Q: How can a nanobody grip a surface that mixes aromatic rings, exposed backbone and charges of both signs? The target is a CheW-like domain-containing protein from Solirubrobacterales.

Target sequence: MHDSGRPPDWLDAPAAAVLRDLQGAQPIAELAVVAYRAVDLNGLHLAIAELSEPLPPLEDDLDPETPTEYGGGNWVPRTMTGPRLLVLTADILQEDLAETDAAWAQSRPPCPWHPHPARAAVRDGEAWWVCERDDVPLYRIGRGEVPTRPGPPLSWNTPRRSRRAEKRQYGRERHR

Starting nanobody: EVQLVESGGGLVQAGGSLRLSCVASGIDISSRTMAWYRQPPGNERDWVATIAGEDTAYADSVKGRFTVSRDNAKNTLYLQMNSLEPEDTATYYCWDFWNNIWGQGTLVTVSS

Predicted structure:
């Protein structure tokens, strides 16, 4: 029906959970996750958009059994499930949100010890937000555990001037 | 006032076991990410284990030997340490992620 819309059921819950984590206790009004179809892709692109009204669900005919390799980019293979699906969704949406005016130069979600955002990763079979610097699991993705307070200044060797760097490695490929 | 108090440290021979406790007051730990860290003598603090809900994660150096758990009725976090090695010698701290609060630590010494 449409080439873009609200994520379909298999992706809607993960996307909503990630967006909630990224907004934390200070939500950015009218943000939503949009899913896009692409020709010959057994997966969906994801982006964050500011919407004044809800989108209809994106209808798709993607087959979860079709072997699909992920080589990077702002899309999620239909075959991806579980914690890896959450982590990939988190990576894509975190990068996209960081490029918006409303979230510019903000650490979302924050690391409690360092002035940079936590990074999504799979650890011991689960999806976690981890300390980017130390690779330490901090809290689970999608469980309402994102802190609303900045961490203390580290008393031992954390650079005080660290902040979320502008991550532009794949920014200009958002539309694919 | 939020407080975390560790206990259960001591001297143990290599191959032995200890269980550390961290009693929390002023917060309910059942809904929070909690962690154990350790600081070997003369070194920086190292992450040991994290627990959130029923999910756990461990540093590679302790995986299979240490188990983090909690007793929500006692508001207490535990670290069961088995097959201890001299390299496990450290002051062990519990940590409340949500409030960014540390305990005072409990010393574990593993002798050869």
């Amino acid at each position: 029906m449409h080439d873009s819309g609200r994520p379909p059921d298999w992706l809607d819950a993960p996307a909503a959970a990630v967006l909630r984590d990224l907004q934390g206790a200070q939500p950015i009004a009218e943000l939503a996750v949009v899913a896009y179809r692409a020709v010959d892709l057994n997966g969906l692109h994801l982006a964050i958009a500011e919407l004044s009204e809800p989108l209809p669900p994106l209808e798709d005919d993607l087959d979860p059994e079709t072997p699909t390799e992920y080589g990077g980019g702002n899309w999620v293979p239909r075959t991806m499930t579980g914690p890896r699906l959450l982590v990939l969704t988190a990576d894509i949406l975190q990068e996209d949100l960081a490029e918006t005016d409303a979230a510019w130069a903000q650490s979302r979600p924050p690391c409690p010890w360092h002035p940079h955002p936590a990074r999504a990763a799979v650890r011991d079979g689960e999806a976690w937000w981890v300390c980017e610097r130390d690779d330490v699991p901090l809290y689970r993705i999608g469980r309402g555990e994102v802190p609303t307070r900045p961490g203390p200044p580290l008393s031992w060797n954390t650079p005080r001037r660290s902040r979320r760097a502008e991550k532009r490695q794949y920014g200009r490929e958002r539309h694919r | 006032e939020v407080q975390l108090v560790e206990s259960g440290g001591g001297l143990v021979q290599a191959g032995g076991s200890l269980r550390l406790s961290c009693v929390a007051s002023g917060i309910d730990i059942s809904s929070r990410t909690m962690a154990w860290y350790r600081q070997p003598p003369g070194n920086e603090r190292d992450w040991v284990a994290t627990i959130a809900g029923e999910d756990t994660a461990y540093a590679d150096s302790v995986k299979g030997r240490f188990t983090v758990s909690r007793d929500n009725a006692k508001n207490t976090l535990y670290l069961q340490m088995n097959s201890l090695e001299p390299e496990d010698t450290a002051t062990y701290y519990c940590w409340d992620f949500w409030n960014n609060i540390w305990g005072q630590g409990t010393l574990v010494t593993v002798s050869s």

A: Rings call for packing, backbone for hydrogen bonds, and charges for counterparts. Every structure and outcome here comes from computational prediction, not measurement. Each mutant is compared with the reference, the best design so far. Mutations are always in the nanobody, and numbering runs sequentially along each chain, not by an antibody scheme.

Q: What does Ala52Ile do? In CDR2, Ala52 lies against target Trp128 and Arg140, its backbone hydrogen-bonding to the arginine.

A: The mutant is a poorer predicted binder, with no reliable placement on the target. A branched side chain may crowd this spot.

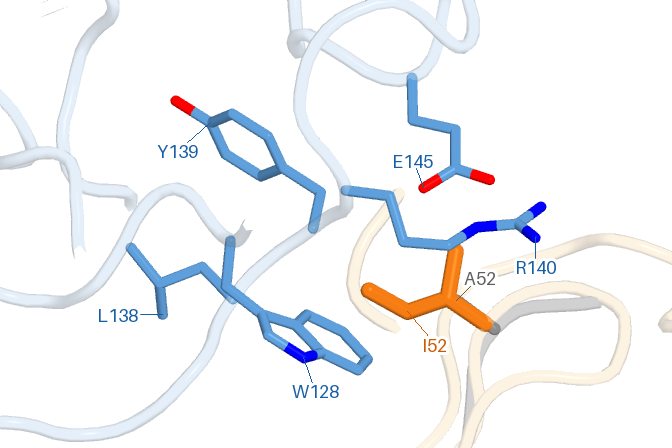
Ala52Ile near target Trp128, Tyr139 and Arg140, with the old side chain gray, the new one orange and target residues blue. The close-ups each come from a single predicted structure, whose polar contacts are dashed; some don't hold up in repeat predictions, and the text doesn't count them.

Q: And Thr50Val + Trp98Arg + Asn100Trp? Thr50 in CDR2 touches target Trp128 and hydrogen-bonds to the Pro137 backbone. In CDR3, Trp98 meets target Glu145, while Asn100 grazes Trp113, Gly151 and Pro152.

A: The calculation disfavors it and finds no convincing complex. Valine lacks threonine's bonding hydroxyl, but any of the three mutations could be responsible.

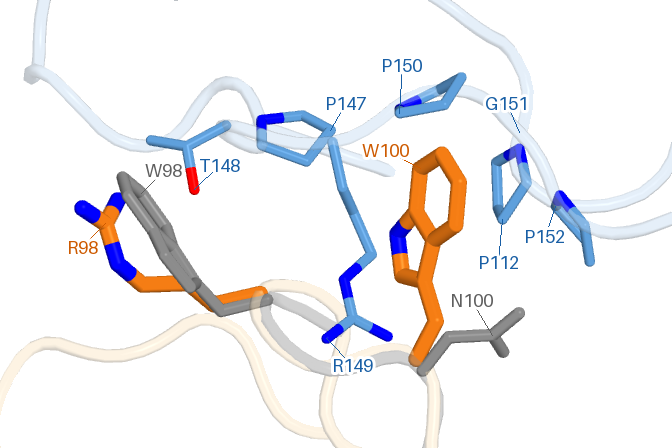
Asn100Trp and Trp98Arg with target Pro112 and the stretch from Pro147 to Pro152.

Q: What about Thr33Lys + Asp55Phe + Tyr58Val? Thr33 in CDR1 hydrogen-bonds to the backbone of target Leu138. In CDR2, Asp55 forms a salt bridge with target Arg140 near Glu126, and Tyr58's backbone bonds to target Asp124.

A: It underperforms in silico, and its position is uncertain. Lost polar contacts are a plausible cause, though no single mutation can be blamed.

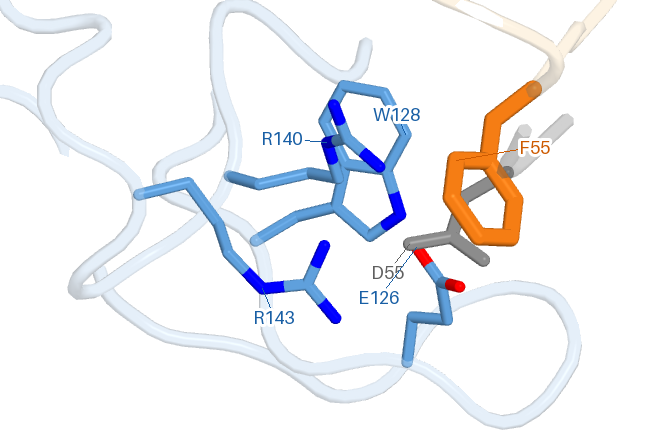
Asp55Phe beside target Glu126, Trp128, Arg140 and Arg143.

Q: How does Ala52Asp + Trp95Ile + Asn100Asp fare? Ala52 and Asn100 sit as before, and Trp95 in CDR3 rests on target Pro112 and Trp113.

A: The modelled interaction gets much stronger, and this mutant becomes the reference. The nanobody shifts. Asp52 lies against target Trp128 and Tyr139, hydrogen-bonds to the Arg140 backbone, and forms a salt bridge with Arg143, which its own backbone also bonds to. Ile95 and Asp100 only skim the target, so Asp52 looks the likeliest contributor, although this mutant alone cannot establish that.

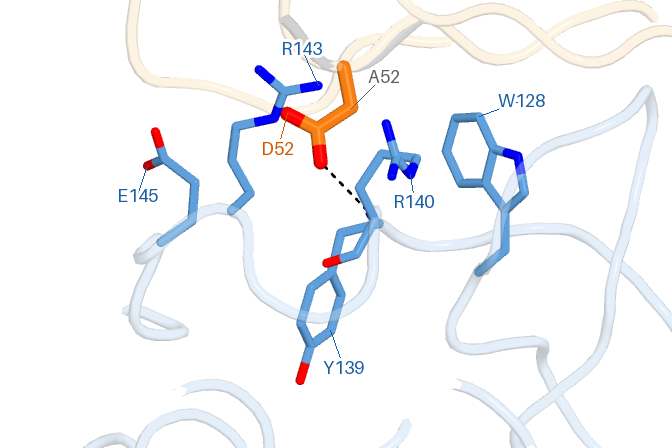
Ala52Asp among target Trp128, Tyr139, Arg140 and Arg143.

Q: What happens with Asp52Ala alone, replacing that partner of target Arg143?

A: It is a far poorer predicted binder. The nanobody moves, and Ala52 touches only target Trp128. A new contact between Asp100 and target Leu154 does not compensate. This isolates Asp52 as important, probably through its salt bridge and hydrogen bonding.

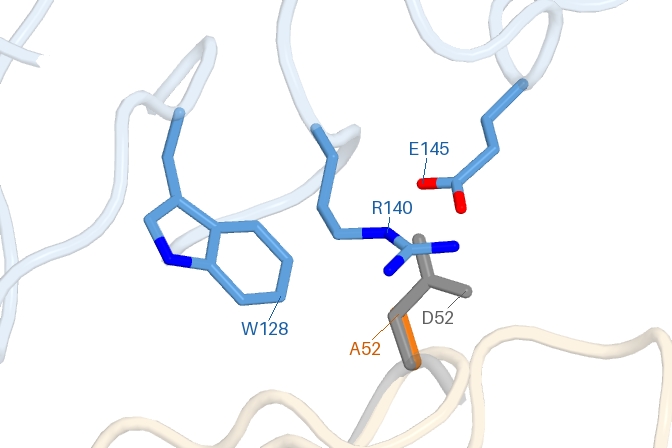
Asp52Ala with target Trp128, Arg140 and Glu145.

Q: And Asp52Tyr + Phe97Ile + Asp100Pro? Besides Asp52's network, this involves CDR3's Phe97, on target Trp113 and Leu138, and Asp100, which brushes target Trp113 and Arg149.

A: The combination is predicted to be very damaging. Tyr52 touches target Trp128 and Gly144, Ile97 meets Trp113 and bonds to it through its backbone, and Pro100 reaches Trp113, Pro152 and Leu154. Framework Tyr37 leaves target Trp113. The new packing probably cannot replace the lost salt bridge.

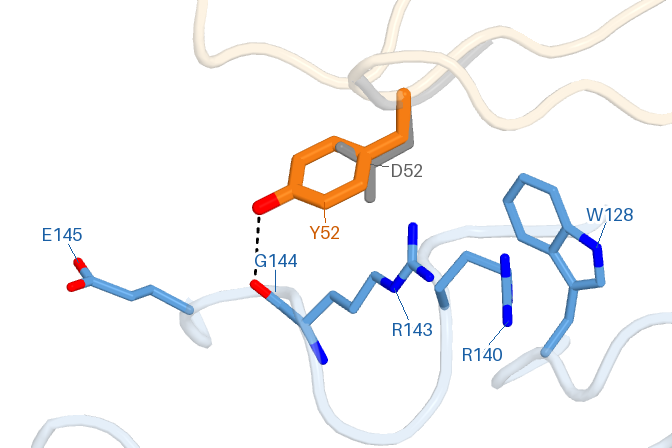
Asp52Tyr near target Trp128, Arg140, Arg143 and Gly144.

Q: What of Gly53Glu + Ile95Ser + Ile101Leu? Gly53 in CDR2 grazes target Arg143, Ile95 grazes target Trp113, and Ile101 in CDR3 has no consistent partner.

A: It is strongly disfavored by the calculation, with no dependable placement. Such slight original contacts do not explain the loss.

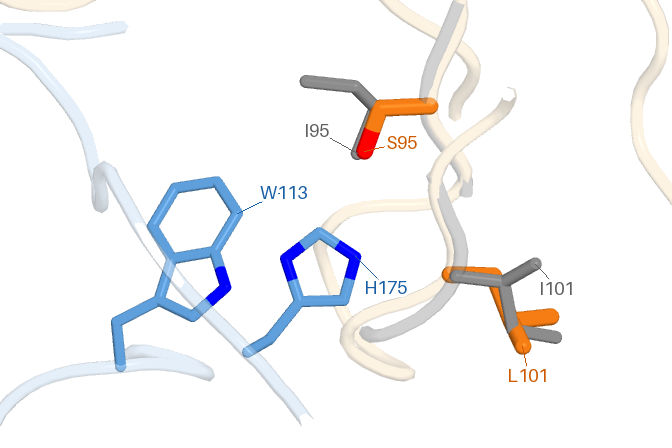
Ile95Ser and Ile101Leu with target Trp113 and His175.

Q: How about Ser31Thr + Gly53Leu + Phe97Glu? Ser31 in CDR1 just reaches target Glu145, Gly53 is by target Arg143, and Phe97 covers target Trp113 and Leu138.

A: The modelled interaction gets much weaker, and no clear arrangement emerges. Putting a charge against a hydrophobic patch could be costly, as could replacing a flexible glycine, but the effects cannot be separated.

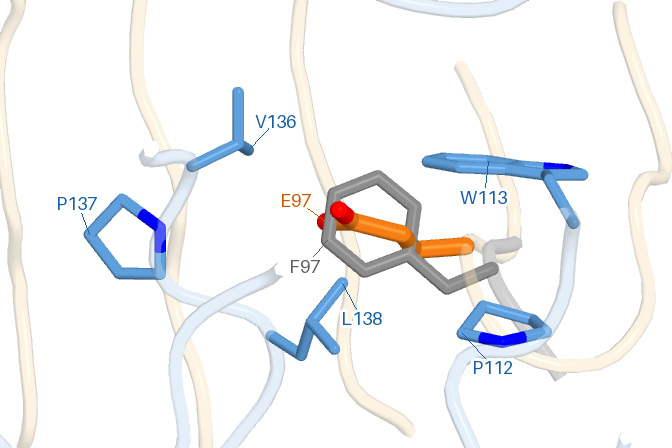
Phe97Glu beside target Pro112, Trp113 and Leu138.

Q: What does Asp55Ala do? Asp55 now lies on target Trp128 and pairs with Arg140, close to the negative Glu126.

A: It is predicted to be advantageous and joins the reference. Ala55 nestles against target Glu126, Trp128 and Arg140. As the nanobody shifts, Ser31's backbone gains a hydrogen bond to target Arg143, while Tyr37 loses target Trp113. Relief from charge repulsion probably outweighs the lost salt bridge.

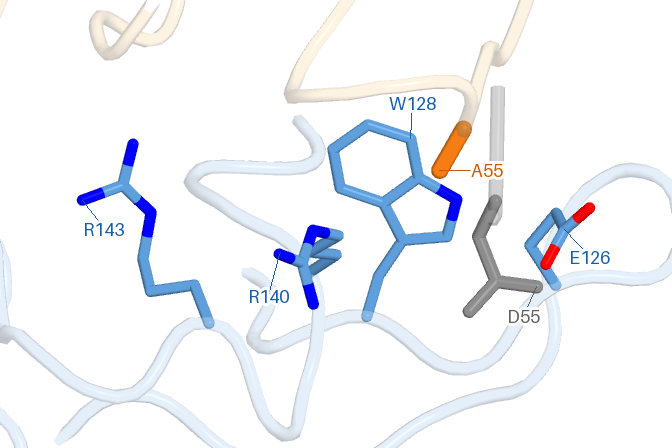
Asp55Ala among target Glu126, Trp128, Arg140 and Arg143.

Q: And Ala55Leu, at that same spot against target Glu126, Trp128 and Arg140?

A: It underperforms badly in silico and cannot be placed with confidence. There may be room for a methyl group but not for leucine.

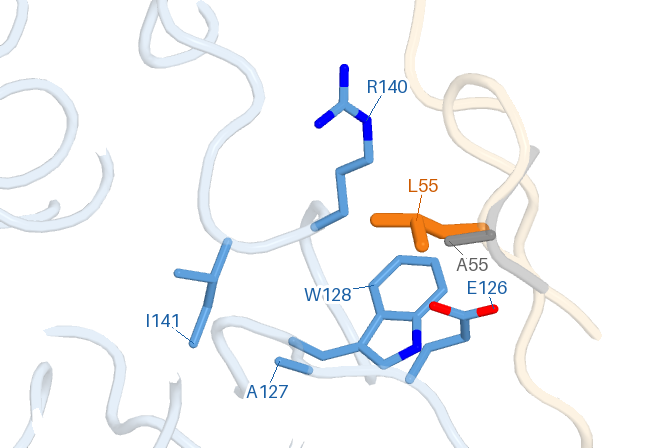
Ala55Leu near target Glu126, Trp128 and Arg140.

Q: What about Asp52Ile? The aspartate still touches target Trp128 and Tyr139, bonds to the Arg140 backbone and pairs with Arg143.

A: Predicted binding is far poorer, with no trustworthy complex. Like alanine and tyrosine, isoleucine lacks the carboxylate this position seems to need.

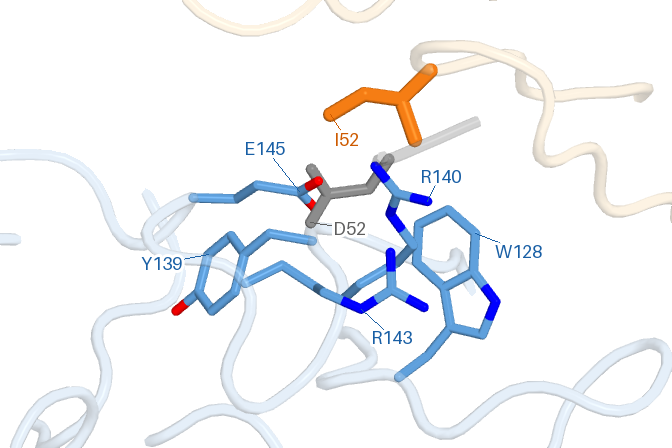
Asp52Ile with target Trp128, Tyr139, Arg140 and Arg143.

Q: How does Thr33Ser fare, given that Thr33 hydrogen-bonds to the backbone of target Leu138?

A: The calculation favors it, so it is carried into the reference. Ser33 keeps the bond and adds contact with target Tyr139, although Ala55 loses touch with target Arg140. Dropping the methyl while keeping the hydroxyl may allow a closer fit.

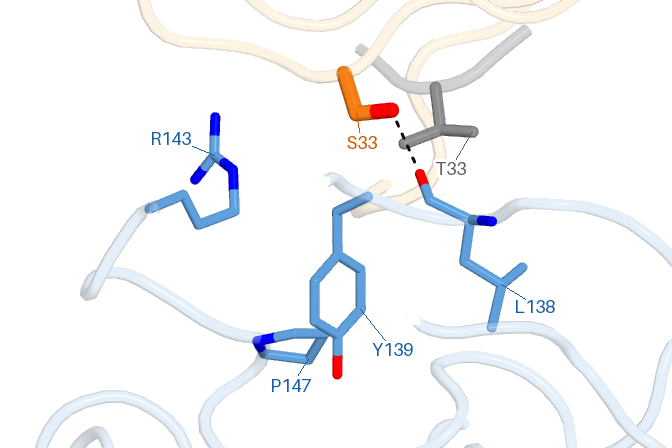
Thr33Ser beside target Leu138, Tyr139, Arg143 and Pro147.

Q: And Gly53Gln? Gly53 now brushes target Arg140.

A: It is predicted to be tolerated, with essentially no change, so the reference keeps glycine. Gln53 hydrogen-bonds to target Arg140, but the cost of ordering a long side chain and stripping its water may cancel the gain.

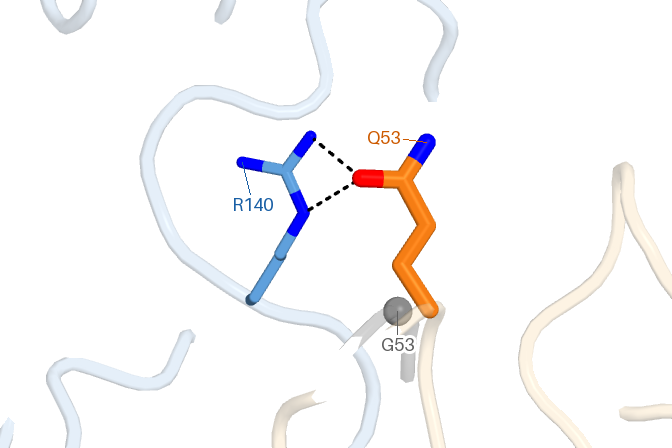
Gly53Gln with target Arg140.

Q: What of Arg32Asp + Thr50Ile + Asp52Glu? Arg32 in CDR1 skims target Arg143, Thr50 holds target Trp128 and the Pro137 backbone, and Asp52 retains its network around target Arg140 and Arg143.

A: The modelled interaction becomes far weaker, leaving the placement unresolved. Glutamate keeps the charge but may reach too far, and isoleucine has no hydroxyl. The charge reversal at position 32 could also contribute.

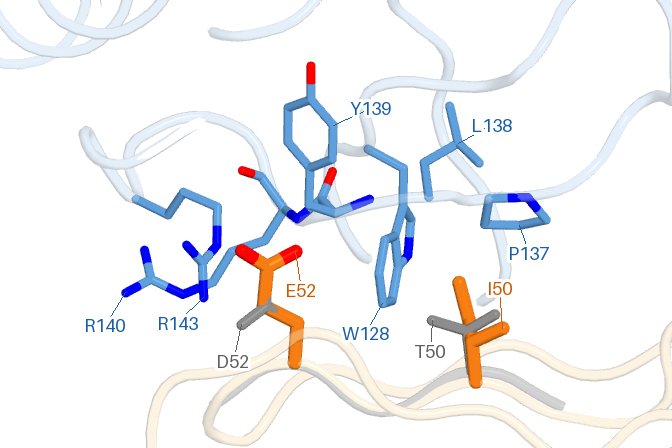
Asp52Glu and Thr50Ile near target Trp128, Pro137, Arg140 and Arg143.

Q: And Thr50Phe by itself, next to target Trp128 and Pro137?

A: It is heavily disfavored by the calculation, and no credible complex forms. The ring removes the hydrogen-bonding hydroxyl and may crowd target Trp128. A need for that hydroxyl would also fit the mutants carrying valine and isoleucine here.

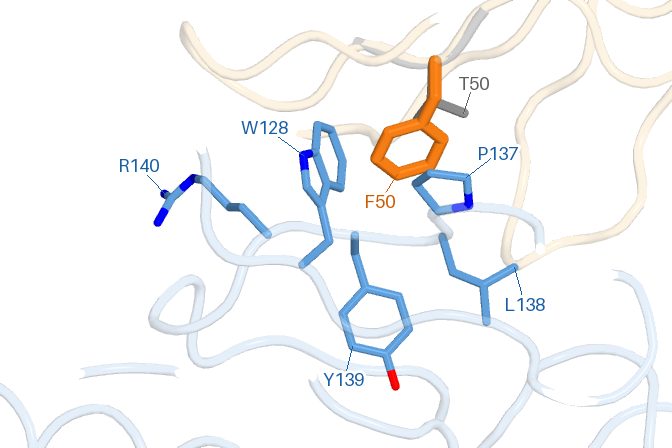
Thr50Phe beside target Trp128, Pro137 and Leu138.

Q: Which design is best overall?

A: The one carrying Thr33Ser + Ala52Asp + Asp55Ala + Trp95Ile + Asn100Asp. It is a far better predicted binder than the start, with a confidently modelled interface. The separate effects of Trp95Ile and Asn100Asp remain unknown.

Its sequence: EVQLVESGGGLVQAGGSLRLSCVASGIDISSRSMAWYRQPPGNERDWVATIDGEATAYADSVKGRFTVSRDNAKNTLYLQMNSLEPEDTATYYCIDFWNDIWGQGTLVTVSS

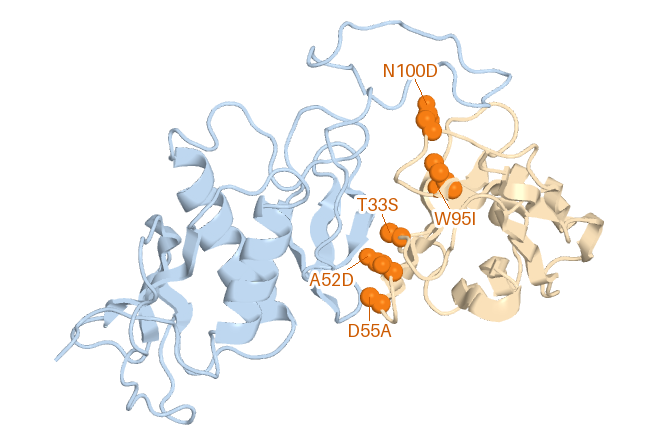
The whole final complex, with the target pale blue, the nanobody pale orange and side chains that differ from the start as orange spheres.

Q: So what does this target want from a binder?

A: The predictions favor compact side chains at the center. Nanobody Asp52 pairs with target Arg143 and bonds to the Arg140 backbone, while the hydroxyls of Ser33 and Thr50 reach the backbone of target Leu138 and Pro137. Position 55 does best small and neutral beside target Glu126.

Around this core, nanobody Trp47 covers target Val136 and Pro137, Ile95 and Phe97 meet target Trp113, and Trp98 lies on target Tyr139 and Pro147. Lys63 and the Tyr58 backbone engage target Asp124. No single mutation tests these outer contacts.

The predictions argue against bulky hydrophobic residues at 50, 52 and 55, against an acid at 55, and against giving up the aspartate at 52.